# Reshaping a minibinder against a DUF2274 protein

An arginine stood out on the target, a DUF2274 domain-containing protein from Alphaproteobacteria. It bordered a hydrophobic patch, with more basic residues farther along its helix.

Target sequence: MTKLKLETIEDDKPVNRMVKFPGAIYRDLTAYAEVLARDGGNTPAPDPIKLVVPMIQRFMATDKAFRKARAQFRQTRL

Starting 71-residue minibinder: PSIAEKLESLISQAKEIAKNSSPDVKVQLLFLARASKQTLEEFQNGDISEDEAMEIYLNGIDMFKWILAQS

A model of the two together, with the target as the first chain:
């Protein structure tokens, strides 16, 4: 099944951007990573930035209003 | 397999691979397992529909592949 869509030409390259975290948020992200690591074993400490993409992706996947709006937007592109 | 079985398999595989993964890969896999378990519980409690659970499951599979590709 290789049916082409108009938007399948889009390149899926990684995008690099700088993000400034409030210190309290970054401390909580670090604590989150440490809690997960404790449950799965021990050291060395994980880099908490590795959780950012999974957390964002999960948040958007569970946001019903967003998923509904996105689906409606795609249909109106006809 | 049922959506419950799919989610259980994803949780089990993520935890199994995490055991021998680097700290950075392990933390991501354990997050995925925790998130997938939450989805399974929400589905079993009737809080989300089968269709919604399937969408979240497929998103979880994409994340699993992405995590493994980075390691």

That arginine, Arg58, hydrogen-bonded to binder helix 2, which covered the patch. Binder helix 3 ran past the target's Gln57 toward Lys64 and Arg67. Structures and outcomes alike were computed, not measured, with each change judged from the predicted interface. Every trial made replacements in the binder's running best, initially the starting design.

## Trial 1: Phe31 to Arg, Glu55 to Ser

Phe31, on helix 2, lay against the target's Tyr32, Leu36, Leu51, Pro54, Met55 and Arg58, while Glu55, on helix 3, paired with target Arg67. Predicted affinity fell sharply, and no reliable pose emerged. Burying a charge while removing a salt bridge was probably costly.

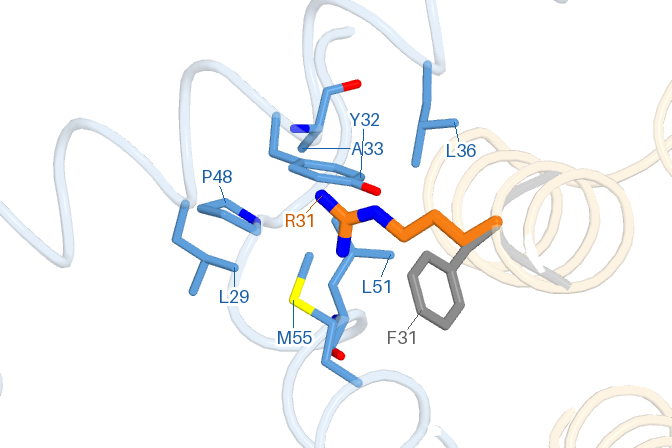
Phe31 to Arg, overlaid on the earlier pose, with the old side chain gray, the new one orange and target residues, including Tyr32, Leu36 and Leu51, blue. Throughout, dashed lines are the polar contacts of just the one model drawn; only those that persist from model to model count as bonds in the text.

## Trial 2: Asp47 to Gln, Ile56 to Asn

The binder's loop residue Asp47 grazed target Lys64, and Ile56, on helix 3, rested on target Thr62. The variant ranked worse. Gln47 made no lasting contact, Asn56 only brushed the surface, and the binder's Glu52 and Asn59 lost bonds to target Arg67 and Gln57, respectively. Losing hydrophobic packing may have loosened the helix.

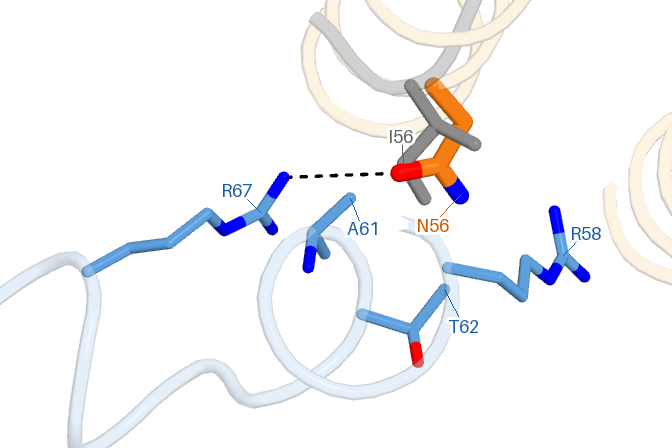
Ile56 to Asn beside target Arg58, Ala61 and Thr62.

## Trial 3: Phe31 to Met, Ile56 to His

Phe31 occupied the hydrophobic patch, and Ile56 touched target Thr62. This pair was predicted to bind far worse and could not be placed confidently. Methionine is hydrophobic but lacks a rigid, flat face, and histidine is more polar than isoleucine; either could have mattered.

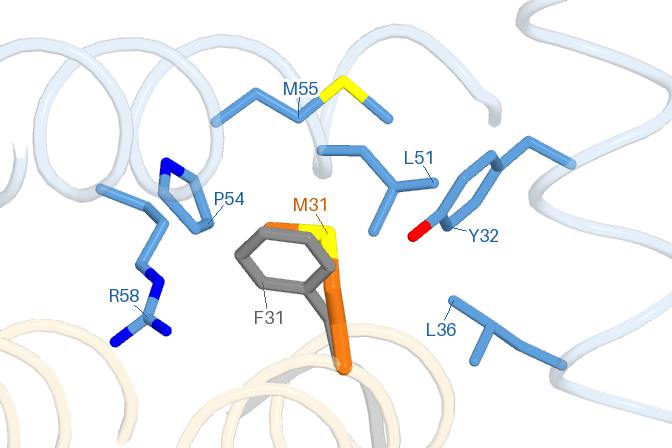
Phe31 to Met among target Tyr32, Leu36 and Met55.

## Trial 4: Ile56 to Tyr, Met63 to His

Along helix 3, Ile56 met target Thr62, and Met63 met target Val53, Pro54 and Gln57. The predicted loss was large. With the pose uncertain, I could only suspect that the rings fitted poorly between the helices.

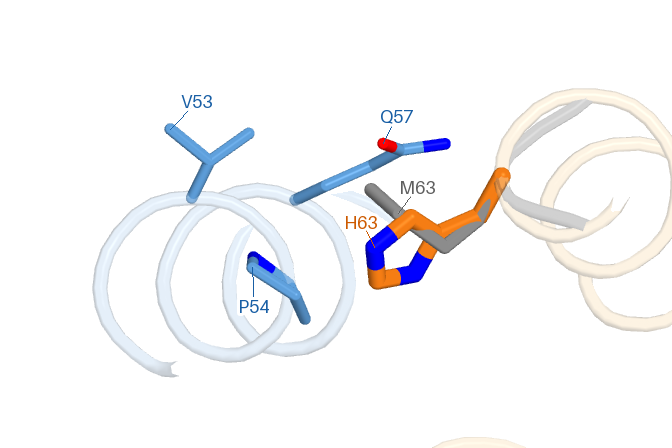
Met63 to His, overlaid on the earlier pose, near target Val53, Pro54 and Gln57.

## Trial 5: Asp24 to Tyr, Phe31 to Val

Asp24, early in helix 2, hydrogen-bonded to the target's Asp47 backbone and touched its Lys50, while Phe31 covered the patch. The design ranked far worse, with no dependable pose. Valine was probably too short to span the patch, and tyrosine may have broken the hydrogen bond.

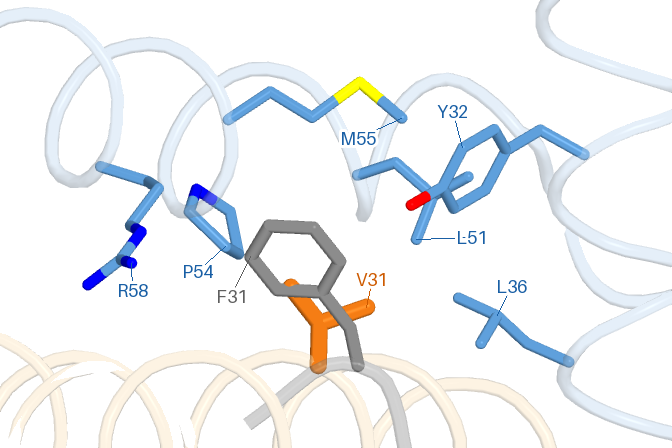
Phe31 to Val facing target Leu36, Leu51 and Pro54.

## Trial 6: Asn59 to Met, Trp66 to Leu

On helix 3, Asn59 hydrogen-bonded to the target's Gln57 and touched its Ala61, and Trp66 leaned on target Val53. Predicted affinity was about unchanged, so the running best stayed. Met59 kept the backbone bond to Gln57 and met target Ala61 and Arg70, whereas Leu66 found no steady partner. Neither original side chain seemed essential.

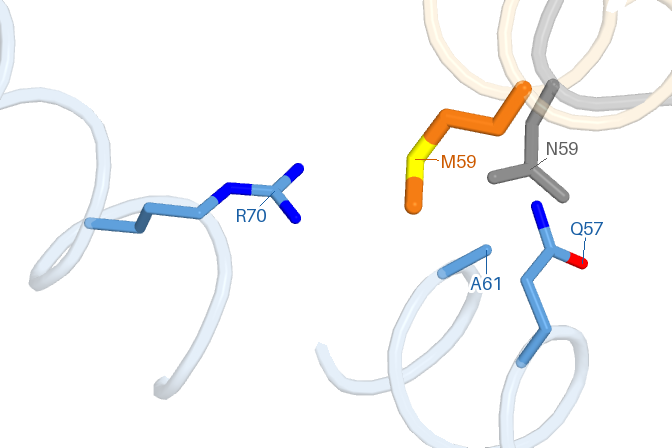
Asn59 to Met with target Gln57, Ala61 and Arg70.

## Trial 7: Glu52 to Lys, Met63 to Leu

Glu52, on helix 3, formed salt bridges with target Lys64 and Arg67, and Met63 lay over target Pro54 and its neighbours. Predicted affinity was far lower, and the binder's placement became uncertain. Charge repulsion was a plausible cause, though the leucine's effect could not be separated.

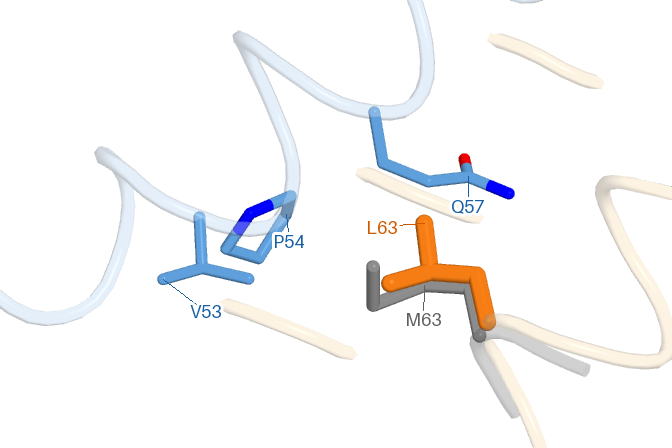
Met63 to Leu near target Val53, Pro54 and Gln57.

## Trial 8: Val27 to Phe, Phe31 to Met

Val27 nestled among target Ala33, Leu36, Pro46 and Leu51, a turn from Phe31 on the patch. A large predicted loss followed, without a trustworthy pose. A ring may have crowded the valine's niche while methionine covered the patch less well.

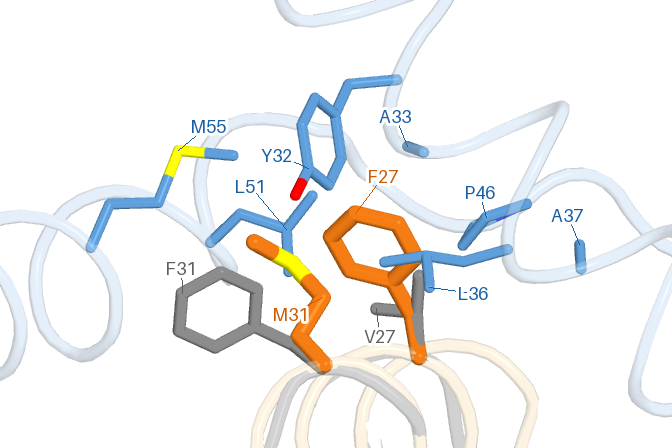
Val27 to Phe and Phe31 to Met, overlaid on the earlier pose, among target Ala33, Leu36 and Leu51.

## Trial 9: Gln38 to Leu, Glu55 to Leu

Gln38, on helix 2, skimmed target Arg58, and Glu55 paired with target Arg67. Predicted affinity fell. Leu38 remained peripheral and Leu55 rested against Arg67, which lost its salt bridges to both binder positions 52 and 55. Hydrophobic contact apparently could not replace charge pairing.

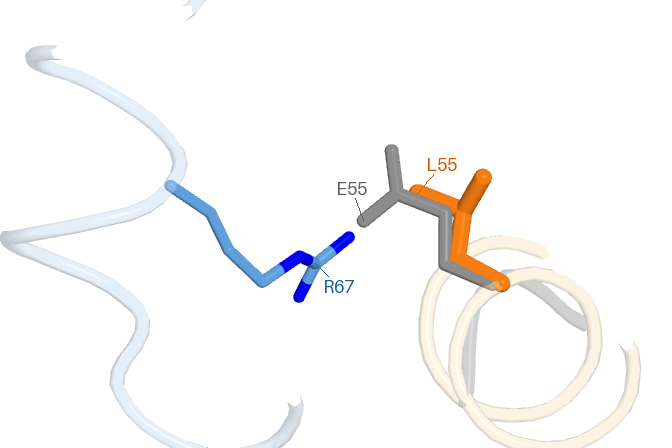
Glu55 to Leu beside target Arg67.

## Trial 10: Asp62 to Lys, Met63 to Ile

On helix 3, Asp62 just reached target Gln57, which Met63 also contacted. The variant ranked far worse and gave no reliable contacts to explain why. Lysine added positive charge near a basic surface, and branched isoleucine may have fitted awkwardly.

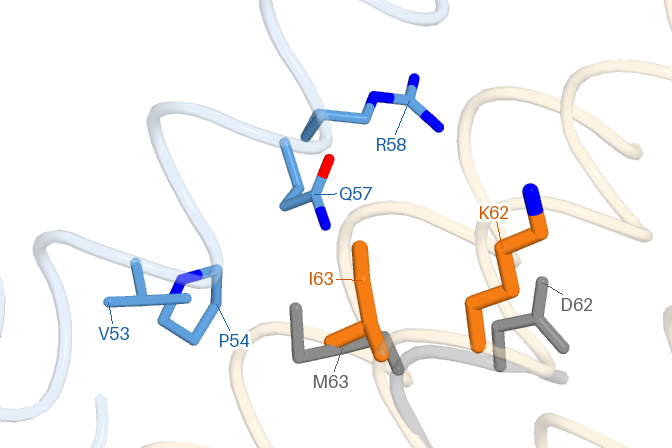
Asp62 to Lys and Met63 to Ile near target Pro54, Gln57 and Arg58.

## Trial 11: Asp24 to Trp, Phe31 to Gly

Asp24 held the target's Asp47 backbone, and Phe31 spanned the patch. The binder was predicted to bind much worse, its position unresolved. Glycine probably left the patch bare and weakened the helix, while tryptophan could not accept a hydrogen bond as aspartate does.

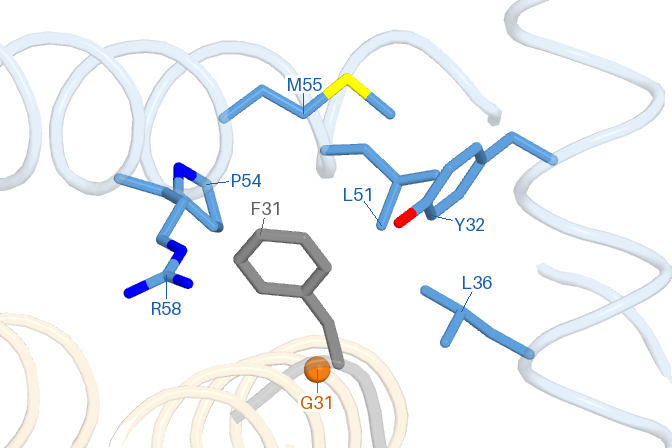
Phe31 to Gly opposite target Tyr32, Leu36 and Met55.

## Trial 12: Gln28 to Ile, Leu30 to Ile

On helix 2, Gln28 touched target Lys50, and Leu30 touched target Leu36. Predicted affinity fell steeply. No convincing pose remained to explain it, although side chains branching next to the backbone may have disturbed the helix's fit.

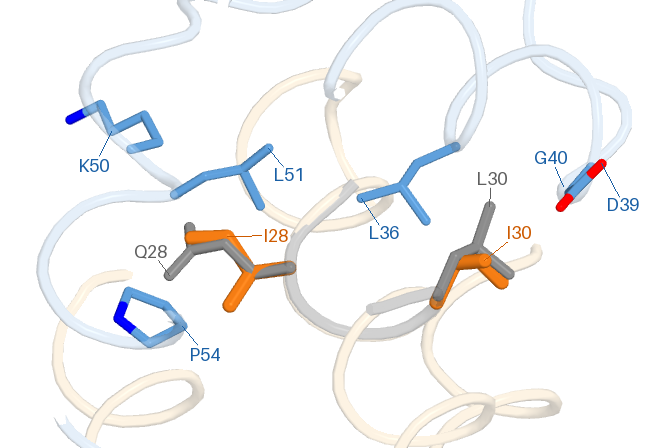
Gln28 to Ile and Leu30 to Ile with target Leu36 and Lys50.

## Trial 13: Glu52 to Asp, Gly60 to Asp

Glu52 bridged target Lys64 and Arg67, while Gly60, also on helix 3, had no regular partner. This design ranked better and became the running best. Asp52 kept both salt bridges and Asp60 formed one with target Arg58, although binder Asn59 lost its backbone bond to target Gln57. The new charge pair seemed the likeliest benefit, but neither replacement was tested alone.

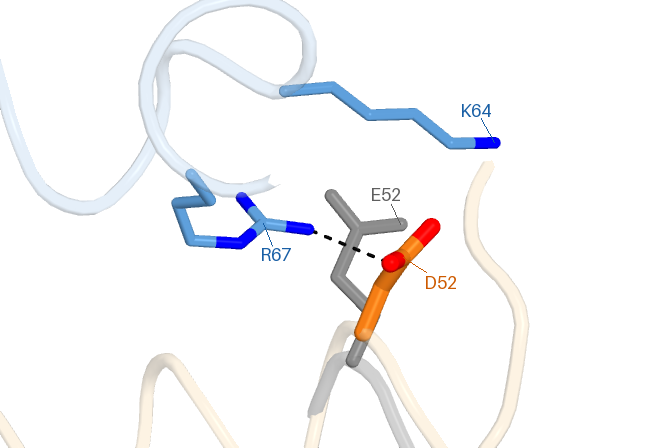
Glu52 to Asp beside target Lys64 and Arg67.

## Trial 14: Arg34 to Ala, Ala35 to Ser

On helix 2, Arg34 now only grazed target Tyr32 and Leu36, and Ala35 held target Arg58 through packing and a backbone hydrogen bond. The result was a predicted loss. Ala34 lost touch with the target, while Ser35 kept alanine's contacts. These small differences explained little; serine's weaker preference for helices may have contributed.

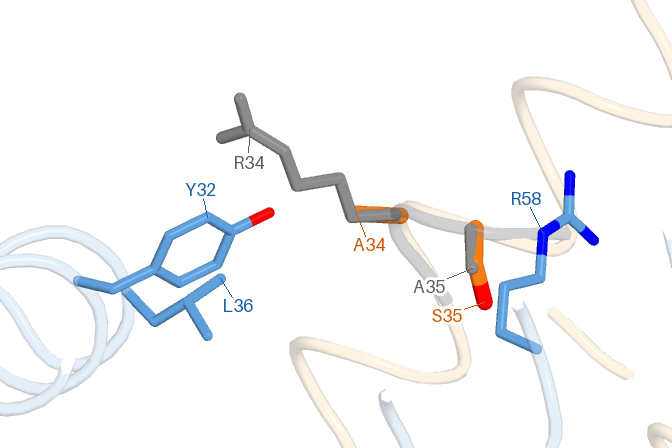
Arg34 to Ala and Ala35 to Ser near target Tyr32, Leu36 and Arg58.

## Trial 15: Phe31 to Met, Glu55 to Asp

Phe31 still covered the patch, and Glu55 now paired with target Arg67 and Arg70. The variant ranked far worse, with no secure placement. Methionine again removed the ring, my main suspect, though the shorter acid might also have struggled to reach its partners.

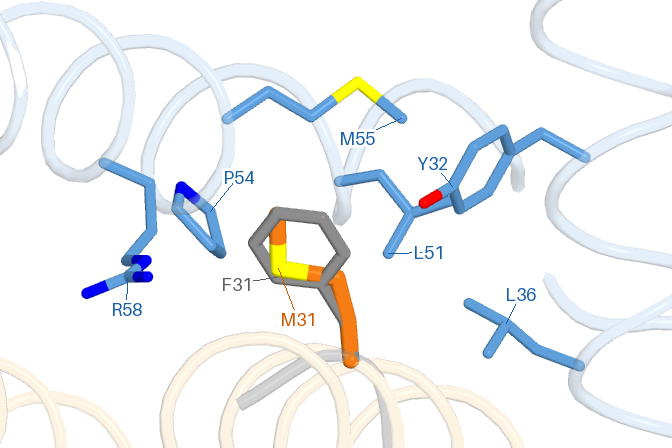
Phe31 to Met against target Leu51, Pro54 and Met55.

## Trial 16: Phe31 to Tyr, Ala35 to Val

Phe31, on the patch, and Ala35, a turn away, both touched target Arg58. Predicted affinity rose, and both replacements were carried forward. Tyr31 kept the hydrophobic contacts, though not Arg58 in this model, and Val35 retained alanine's interactions. Binder Arg34 gained packing and a hydrogen bond with target Tyr32, and Asn59 regained its backbone bond to target Gln57. Keeping the ring while adding modest bulk may have seated helix 2 better.

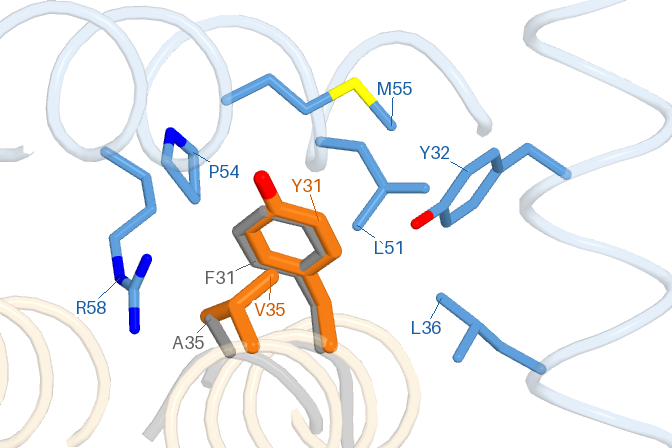
Phe31 to Tyr and Ala35 to Val among target Tyr32, Leu36 and Arg58.

## Trial 17: Asn59 to Ser, Met63 to Ser

Asn59 engaged target Gln57 and Ala61, and Met63 lay on target Pro54, Gln57 and Arg58. The design ranked about level and was not kept. Ser59 retained only the backbone bond to Gln57, Ser63 scarcely reached the target, and binder Lys26 and Trp66 lost contacts with target Thr43 and Pro54, respectively. Methionine's packing thus looked dispensable, so the earlier losses may have reflected ill-fitting shapes or the accompanying replacements.

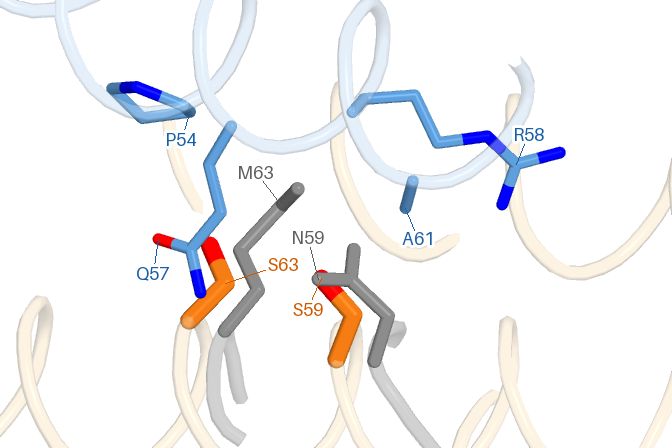
Asn59 to Ser and Met63 to Ser near target Pro54, Gln57 and Ala61.

## Trial 18: Asn59 to Ser, Trp66 to Arg

Asn59 hydrogen-bonded to target Gln57, and Trp66 rested on target Val53 and Pro54. A predicted gain made this the running best. Ser59 kept the backbone bond, Arg66 formed a salt bridge with target Asp12, and binder Asp62 gained a hydrogen bond to Gln57. These polar links perhaps outweighed binder Asp24 nearing the like-charged target Asp47 and binder Lys26 leaving target Thr43. Arg66 seemed the likelier contributor, but was never isolated.

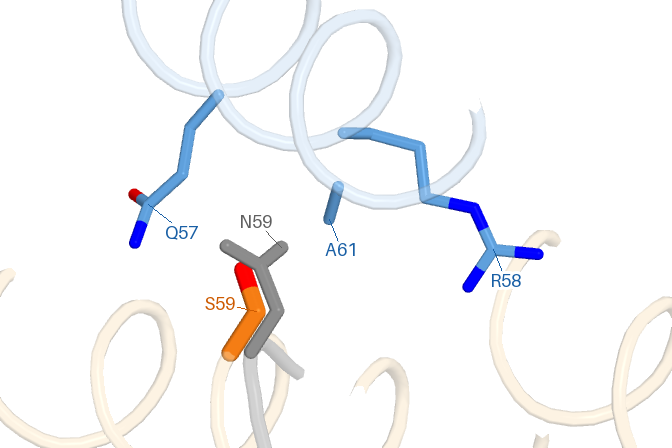
Asn59 to Ser with target Gln57, Arg58 and Ala61.

## The resulting design and what this target wanted

The overall best came from trial 18 and ranked far better than the start. It carried Phe31 to Tyr, Ala35 to Val, Glu52 to Asp, Asn59 to Ser, Gly60 to Asp and Trp66 to Arg.

Final sequence: PSIAEKLESLISQAKEIAKNSSPDVKVQLLYLARVSKQTLEEFQNGDISEDDAMEIYLSDIDMFKRILAQS

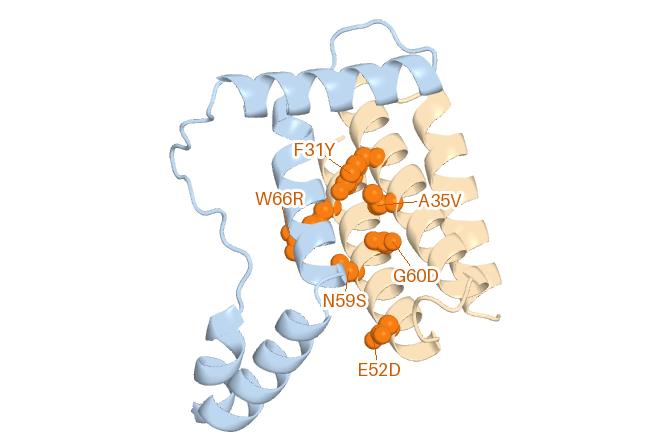
The whole final complex, with the target pale blue, the binder pale orange and side chains that differ from the start as orange spheres.

On helix 2, the predictions favored phenylalanine or tyrosine at binder position 31 over the hydrophobic patch, flanked by Val27, Leu30 and a small nonpolar residue at 35, with Arg34 reaching target Tyr32. On helix 3, they favored complementary charges: acids at 52 and 55 for target Lys64 and Arg67, an acid at 60 for target Arg58, and arginine at 66 for target Asp12. Isoleucine appeared to suit position 56, whereas 59, bonding through its backbone, accepted varied side chains.

Because replacements came in pairs, individual blame remained uncertain. Still, the predictions disfavored designs that removed the ring at 31, put bulky aromatics at 24 or 27, placed isoleucines at 28 and 30, or swapped helix 3's target-facing acids for neutral or positive side chains.